Researcher: This site on a lipoyl-binding domain-containing protein offers an exposed strand where acidic and hydrophobic side chains sit close together. How does a nanobody cover the greasy parts while accommodating charges that prefer water?

The target is: MAEQNIESPMTGNVIEISVSVGDTVAIGDMLIVIESMKMENEIFSEVSGTITAIHVSEDDNVSEEDVLMSIDVN

The starting nanobody is: EVQLVESGGGLVQPGGSLRLSCAASGFTVSDYLMGWFRQAPGQEREFVALIVPSSGRTDYSDSAKGRFTISRDNAKNTVYLQMNSLKPEDTGVYFCAANSRLIATRNPEYYDYWGQGTQVTVSS

Modeller: All structures and binding outcomes here are computed predictions, with nothing measured experimentally. Numbering runs sequentially along each chain, without an antibody scheme. At the start, the binder's CDR3 loop pairs backbone to backbone with the target strand at Glu42 and Phe44, with CDR2 alongside. Each step is compared with the baseline, the best design so far.

Researcher: What happens on changing Arg57 to Lys in the binder's CDR2?

Modeller: It brings a large predicted loss. Arg57 forms a salt bridge with target Glu42, whereas the lysine variant cannot be placed reliably on the target. Keeping the positive charge appears insufficient, and the starting design remains the baseline.

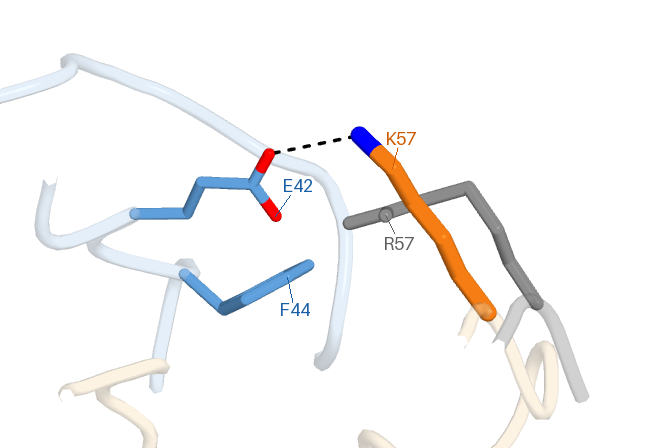
Arg57 to Lys, with the old side chain in gray, the new one in orange, and target Glu42 and Phe44 in blue. Dashes in these pictures mark polar contacts in a single prediction; some don't hold up in repeat predictions, and the text doesn't count them.

Researcher: What about Asn99 to Leu, in CDR3?

Modeller: That is a predicted gain, and it enters the baseline. Neither side chain touches the target consistently. Elsewhere, binder Leu102 gains a backbone hydrogen bond to target Glu46, while binder Thr105 stops packing against target Asn41. The benefit may be indirect, through the shape of the loop.

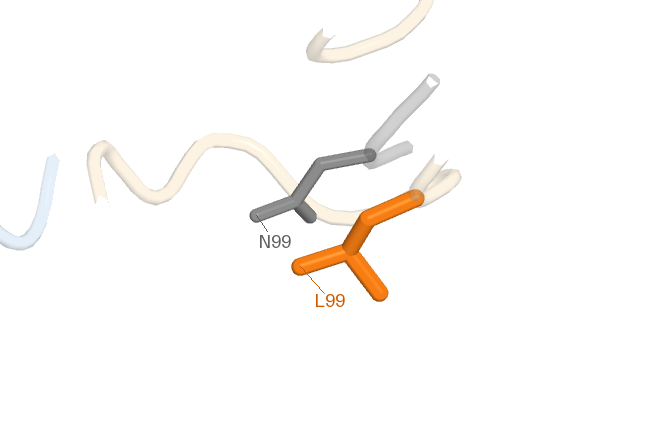
Asn99 to Leu, with no target residue near enough to be drawn.

Researcher: With Leu99 in place, how does Arg57 to Lys fare?

Modeller: Predicted binding is much weaker, so arginine stays. Lysine does keep the salt bridge to target Glu42, but binder Ala104 no longer rests against that glutamate. Arginine's longer reach and broad, flat charged group may allow a geometry that lysine cannot match.

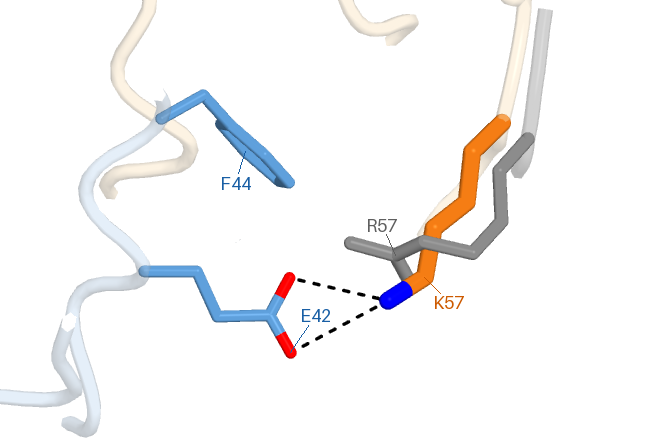
Arg57 to Lys beside target Glu42 and Phe44.

Researcher: And Ile103 to Phe, in CDR3?

Modeller: The result is a poorer predicted binder and is set aside. Isoleucine lies against target Pro9 and Ile43. Phenylalanine touches both and reaches Met10 too, but binder Ala104 loses its packing with target Glu42. The larger ring may gain its contact at the expense of its neighbour's fit.

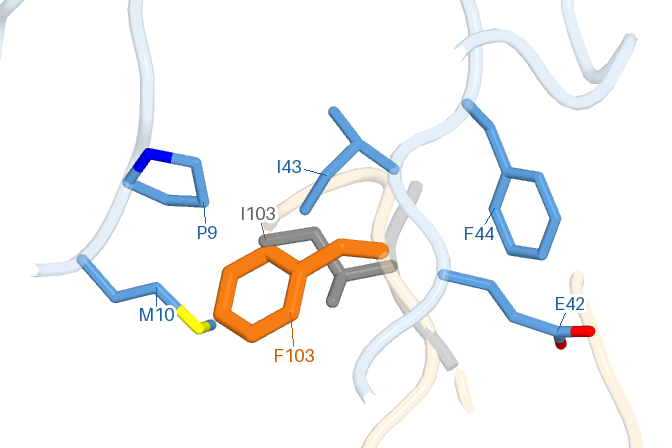
Ile103 to Phe among target Pro9, Met10, Glu42, Ile43 and Phe44.

Researcher: Suppose Ile103 to Leu comes together with Tyr110 to Asn, both in CDR3.

Modeller: The pair is predicted to be very harmful, and neither is kept. In the baseline, Ile103 meets target Pro9 and Ile43, and Tyr110 covers target Met10. The variant has no dependable bound arrangement. Reshaping one hydrophobic side chain and removing an aromatic ring could undermine this patch, but the blame cannot be divided.

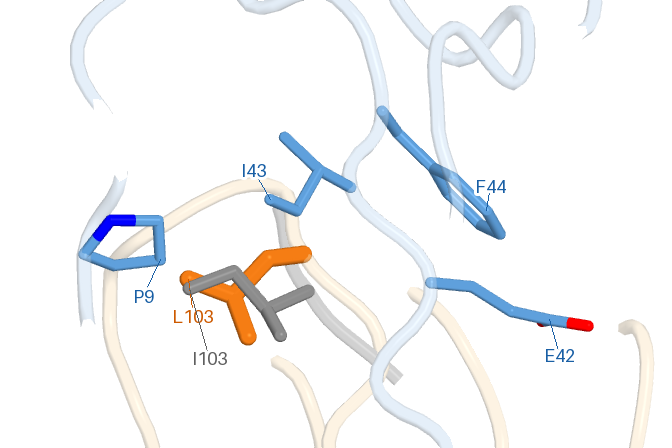
Ile103 to Leu, shown with target Pro9, Glu42, Ile43 and Phe44.

Researcher: What does Ser54 to Leu do in CDR2?

Modeller: Predicted binding is stronger, and Leu54 is carried forward. Serine has no lasting contact with the target, while leucine settles against target Ile27. Bringing these aliphatic side chains together shields them from water, which plausibly explains the gain.

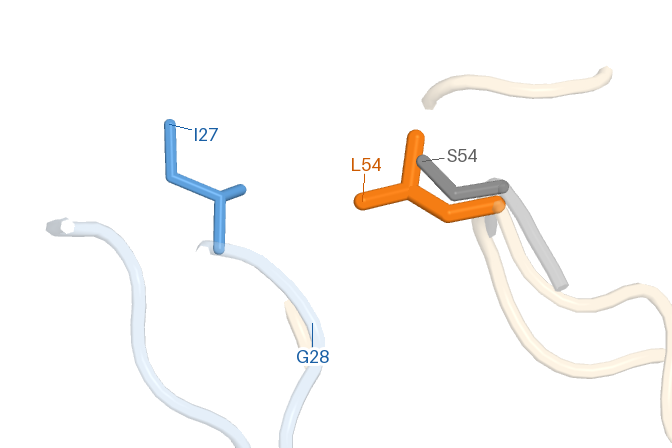
Ser54 to Leu near target Ile27 and Gly28.

Researcher: How about Ala104 to Gly, in CDR3?

Modeller: This step gives a predicted loss, so alanine remains. Glycine preserves the backbone hydrogen bond with target Glu42, but lacks alanine's packing against Glu42 and Phe44. The backbone hydrogen bond from binder Leu102 to target Glu46 also goes. Even a methyl group seems to fill useful space here, and glycine may loosen the loop as well.

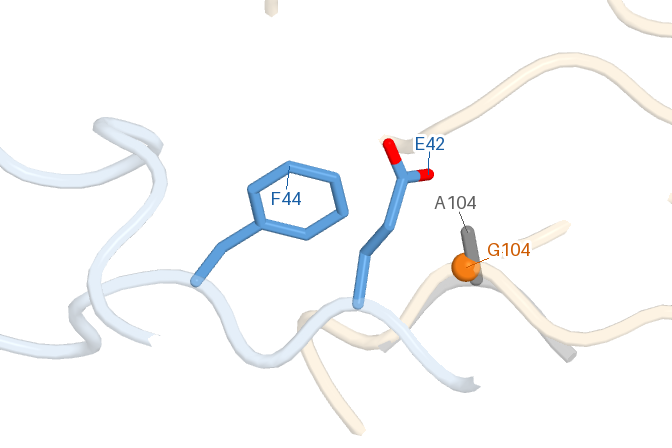
Ala104 to Gly beside target Glu42 and Phe44.

Researcher: What follows from Arg57 to Tyr in CDR2?

Modeller: A much poorer predicted binder, which is dropped. The salt bridge with target Glu42 gives way to a glancing contact. Tyrosine is large and can donate a hydrogen bond, but it offers no positive charge to pair with the carboxylate, which probably contributes to the loss.

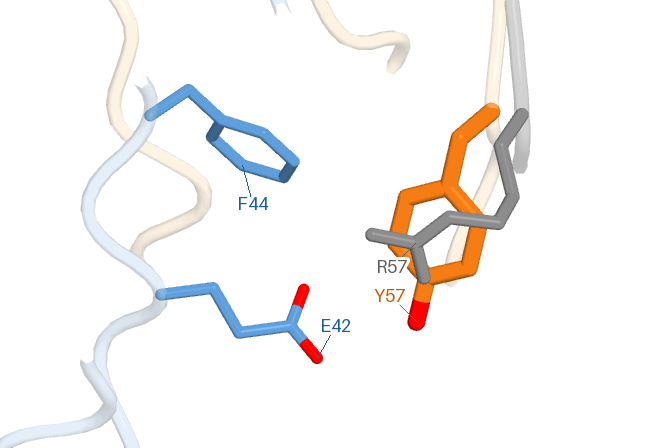
Arg57 to Tyr with target Glu42 and Phe44.

Researcher: And Arg57 to Lys, now that the baseline includes Leu54?

Modeller: Again the predicted loss is large, and Arg57 stays. Both residues form the salt bridge with target Glu42, so the contacts do not explain the difference. The repeated result suggests that arginine's shape or hydrogen bonding matters along with its charge.

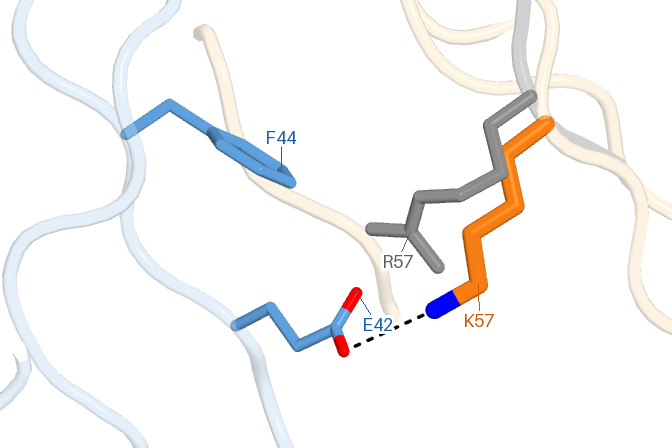
Arg57 to Lys next to target Glu42 and Phe44.

Researcher: What comes of Asp31 to Thr in CDR1, combined with Tyr110 to Phe in CDR3?

Modeller: Together they are predicted to be helpful, and both join the baseline. Position 31 makes no persistent target contact either way, and phenylalanine lies against target Met10 as tyrosine does. Removing a negative charge may ease the approach to an acidic target, or shedding a hydroxyl may suit the methionine. Neither mutation can be credited alone.

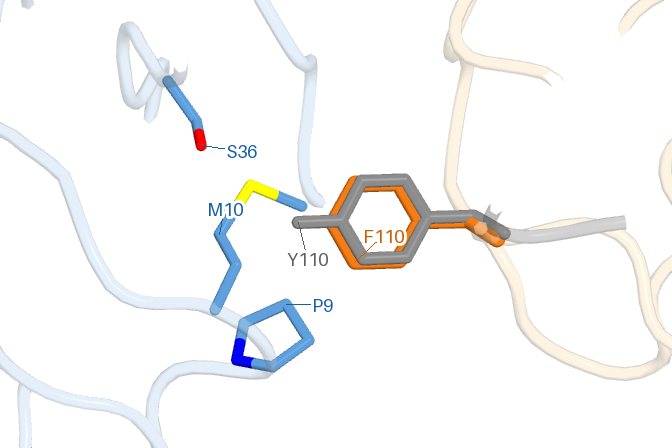
Tyr110 to Phe near target Pro9, Met10 and Ser36.

Researcher: Take Arg57 to Ser in CDR2, along with Arg106 to Leu in CDR3.

Modeller: Predicted binding is far weaker, and the baseline stands. Serine loses the salt bridge to target Glu42 and finds no steady partner, while position 106 only grazes target Met39 before and after. The missing bridge is the likelier cause, given the other Arg57 variants, though this step does not isolate it.

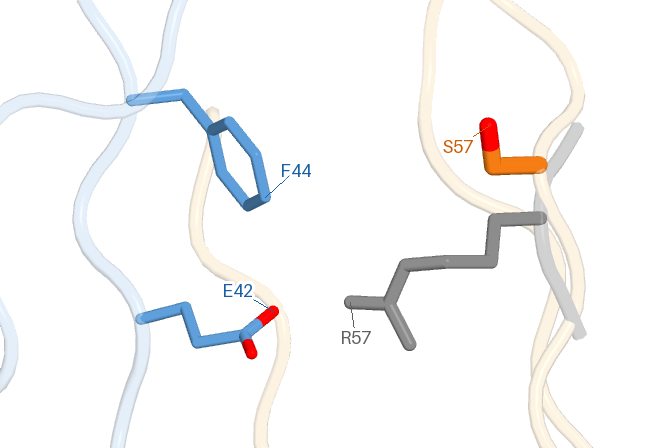
Arg57 to Ser, shown with target Glu42 and Phe44.

Researcher: How does Val52 to Tyr turn out in CDR2?

Modeller: It is predicted to be very harmful, so valine is retained. Tyrosine still packs against target Phe44 and adds a hydrogen bond to Glu42, and binder Thr105 regains its packing with target Asn41. However, the salt bridge from binder Arg57 to Glu42 disappears. The bulky phenol may displace arginine, a cost the new contacts apparently do not repay.

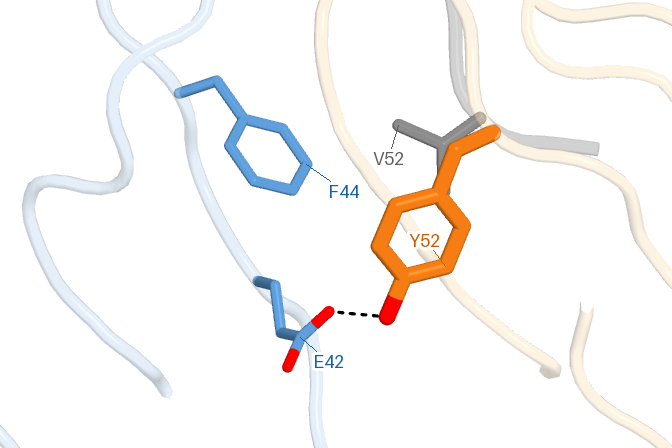
Val52 to Tyr beside target Glu42 and Phe44.

Researcher: What about Leu54 to Asn in CDR2 with Leu102 to Tyr in CDR3?

Modeller: That makes a far poorer predicted binder, and both leucines stay. Asparagine merely brushes target Ile27, where Leu54 packs. Tyr102 reaches Ile27 and keeps leucine's packing against target Phe44 and Glu46, plus the backbone pairing with Phe44, but loses the backbone hydrogen bond to Glu46. Either mutation, or both, could be responsible.

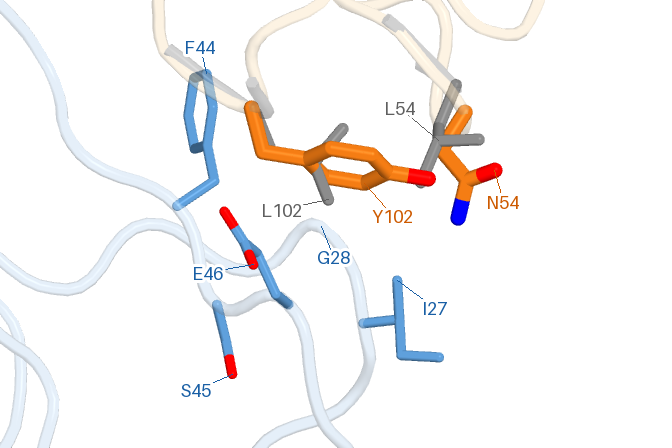
Leu102 to Tyr and Leu54 to Asn among target Ile27, Gly28, Phe44, Ser45 and Glu46.

Researcher: And Asn107 to Asp, in CDR3?

Modeller: It is predicted to be harmless, with about the same binding, so the baseline keeps Asn107. Both residues rest against target Met39. Their shapes are nearly alike, which suggests that this contact depends little on the difference between amide and carboxylate.

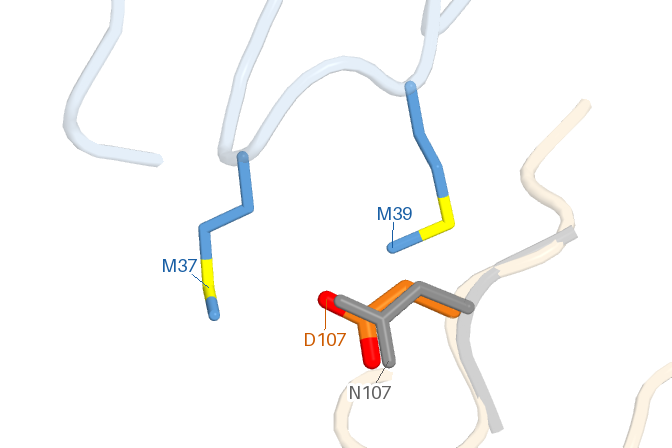
Asn107 to Asp near target Met37 and Met39.

Researcher: What does Arg101 to His do in CDR3?

Modeller: It weakens predicted binding and is not adopted. Arginine makes a salt bridge with target Glu46, which histidine scarcely reaches. Being shorter and mostly uncharged at neutral pH, histidine is probably a poor partner for that glutamate.

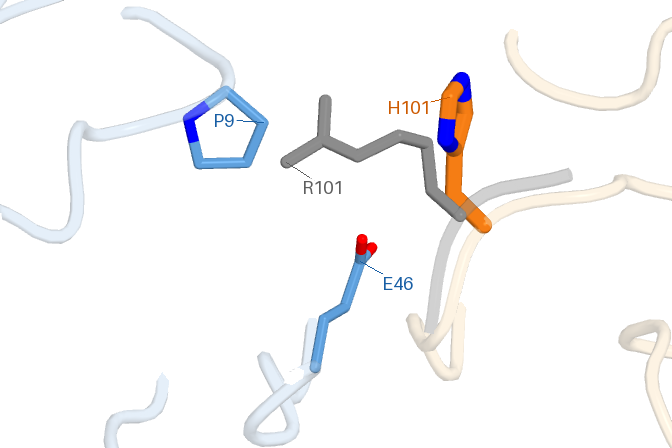
Arg101 to His with target Pro9 and Glu46.

Researcher: What is the effect of Thr105 to Val in CDR3?

Modeller: The predicted loss is large, so threonine stays. Its hydrogen bond to target Asn41 goes and the binder shifts, with valine now pairing its backbone with target Glu42 and lying against Glu42 and Phe44. Binder Leu33 and Leu50 come to rest on target Phe44, and binder Val52 on target Gly28. Meanwhile, binder Arg57 loses its salt bridge to Glu42, and binder Ala104 its packing with Phe44. Since valine is close to threonine in shape, the hydroxyl may help hold the loop in register along the strand.

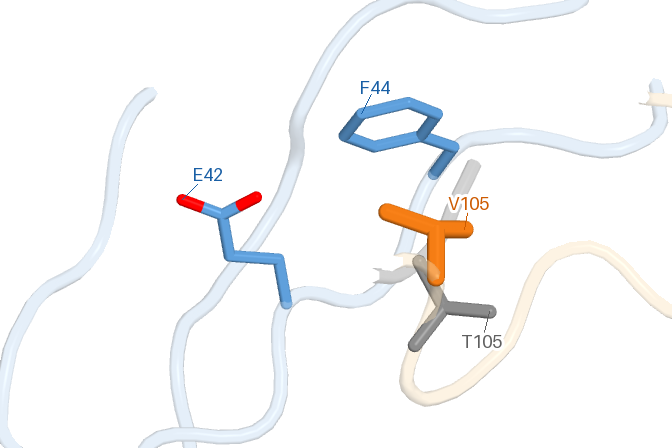
Thr105 to Val near target Glu42 and Phe44, with the old binder laid onto the new pose.

Researcher: And Arg101 to Gln, in CDR3?

Modeller: Also a predicted loss, leaving the baseline unchanged. The salt bridge to target Glu46 is replaced by faint contact with target Pro9 and Glu46. Binder Leu102 also loses its packing against target Phe44 and its backbone hydrogen bond to Glu46. Like histidine, glutamine points to the value of a long, positively charged side chain here.

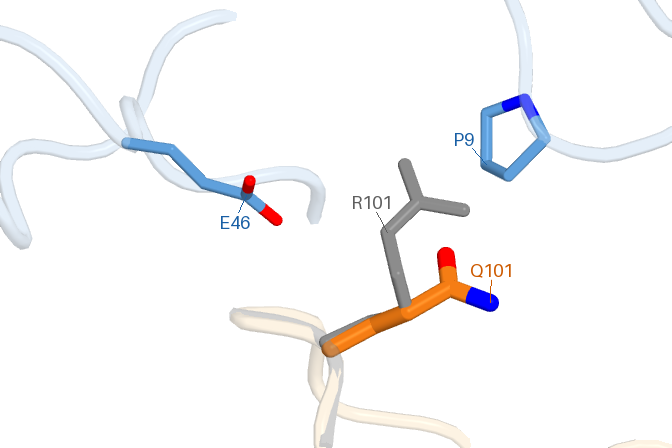
Arg101 to Gln beside target Pro9 and Glu46.

Researcher: Which design is best overall?

Modeller: The one combining Asp31 to Thr, Ser54 to Leu, Asn99 to Leu and Tyr110 to Phe. It is a far better predicted binder than the start, and its interface is modelled with confidence.

Its sequence is: EVQLVESGGGLVQPGGSLRLSCAASGFTVSTYLMGWFRQAPGQEREFVALIVPLSGRTDYSDSAKGRFTISRDNAKNTVYLQMNSLKPEDTGVYFCAALSRLIATRNPEFYDYWGQGTQVTVSS

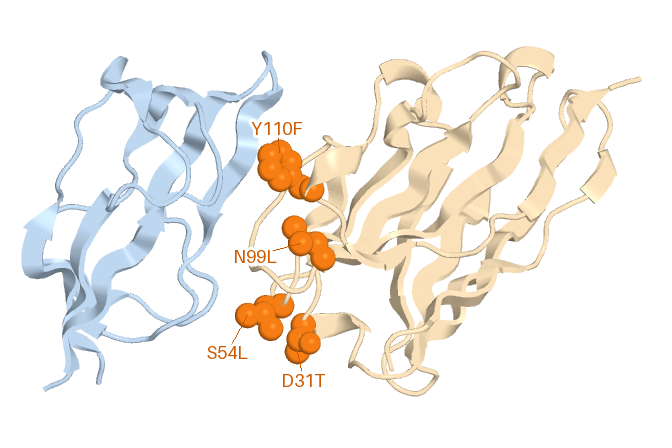
The whole final complex, with the target in pale blue, the binder in pale orange and the side chains that differ from the start as orange spheres.

Researcher: So what does this target want from a binder?

Modeller: The predictions favor a CDR3 whose backbone pairs with the target strand through Leu102 and Ala104, with Thr105 hydrogen bonding to target Asn41. They favor arginines at binder positions 57 and 101, facing target Glu42 and Glu46. Around these, they prefer nonpolar side chains of fitting size: binder Val52, Leu102 and Ala104 on target Phe44, Leu54 on target Ile27, Ile103 on target Pro9 and Ile43, and an aromatic ring at 110 on target Met10. Binder Leu99 seems to help indirectly, while position 107 accepts either asparagine or aspartate.

They argue against replacing either arginine, even with lysine at 57, putting bulky rings at 52 or 103, and removing the methyl at 104 or the hydroxyl at 105.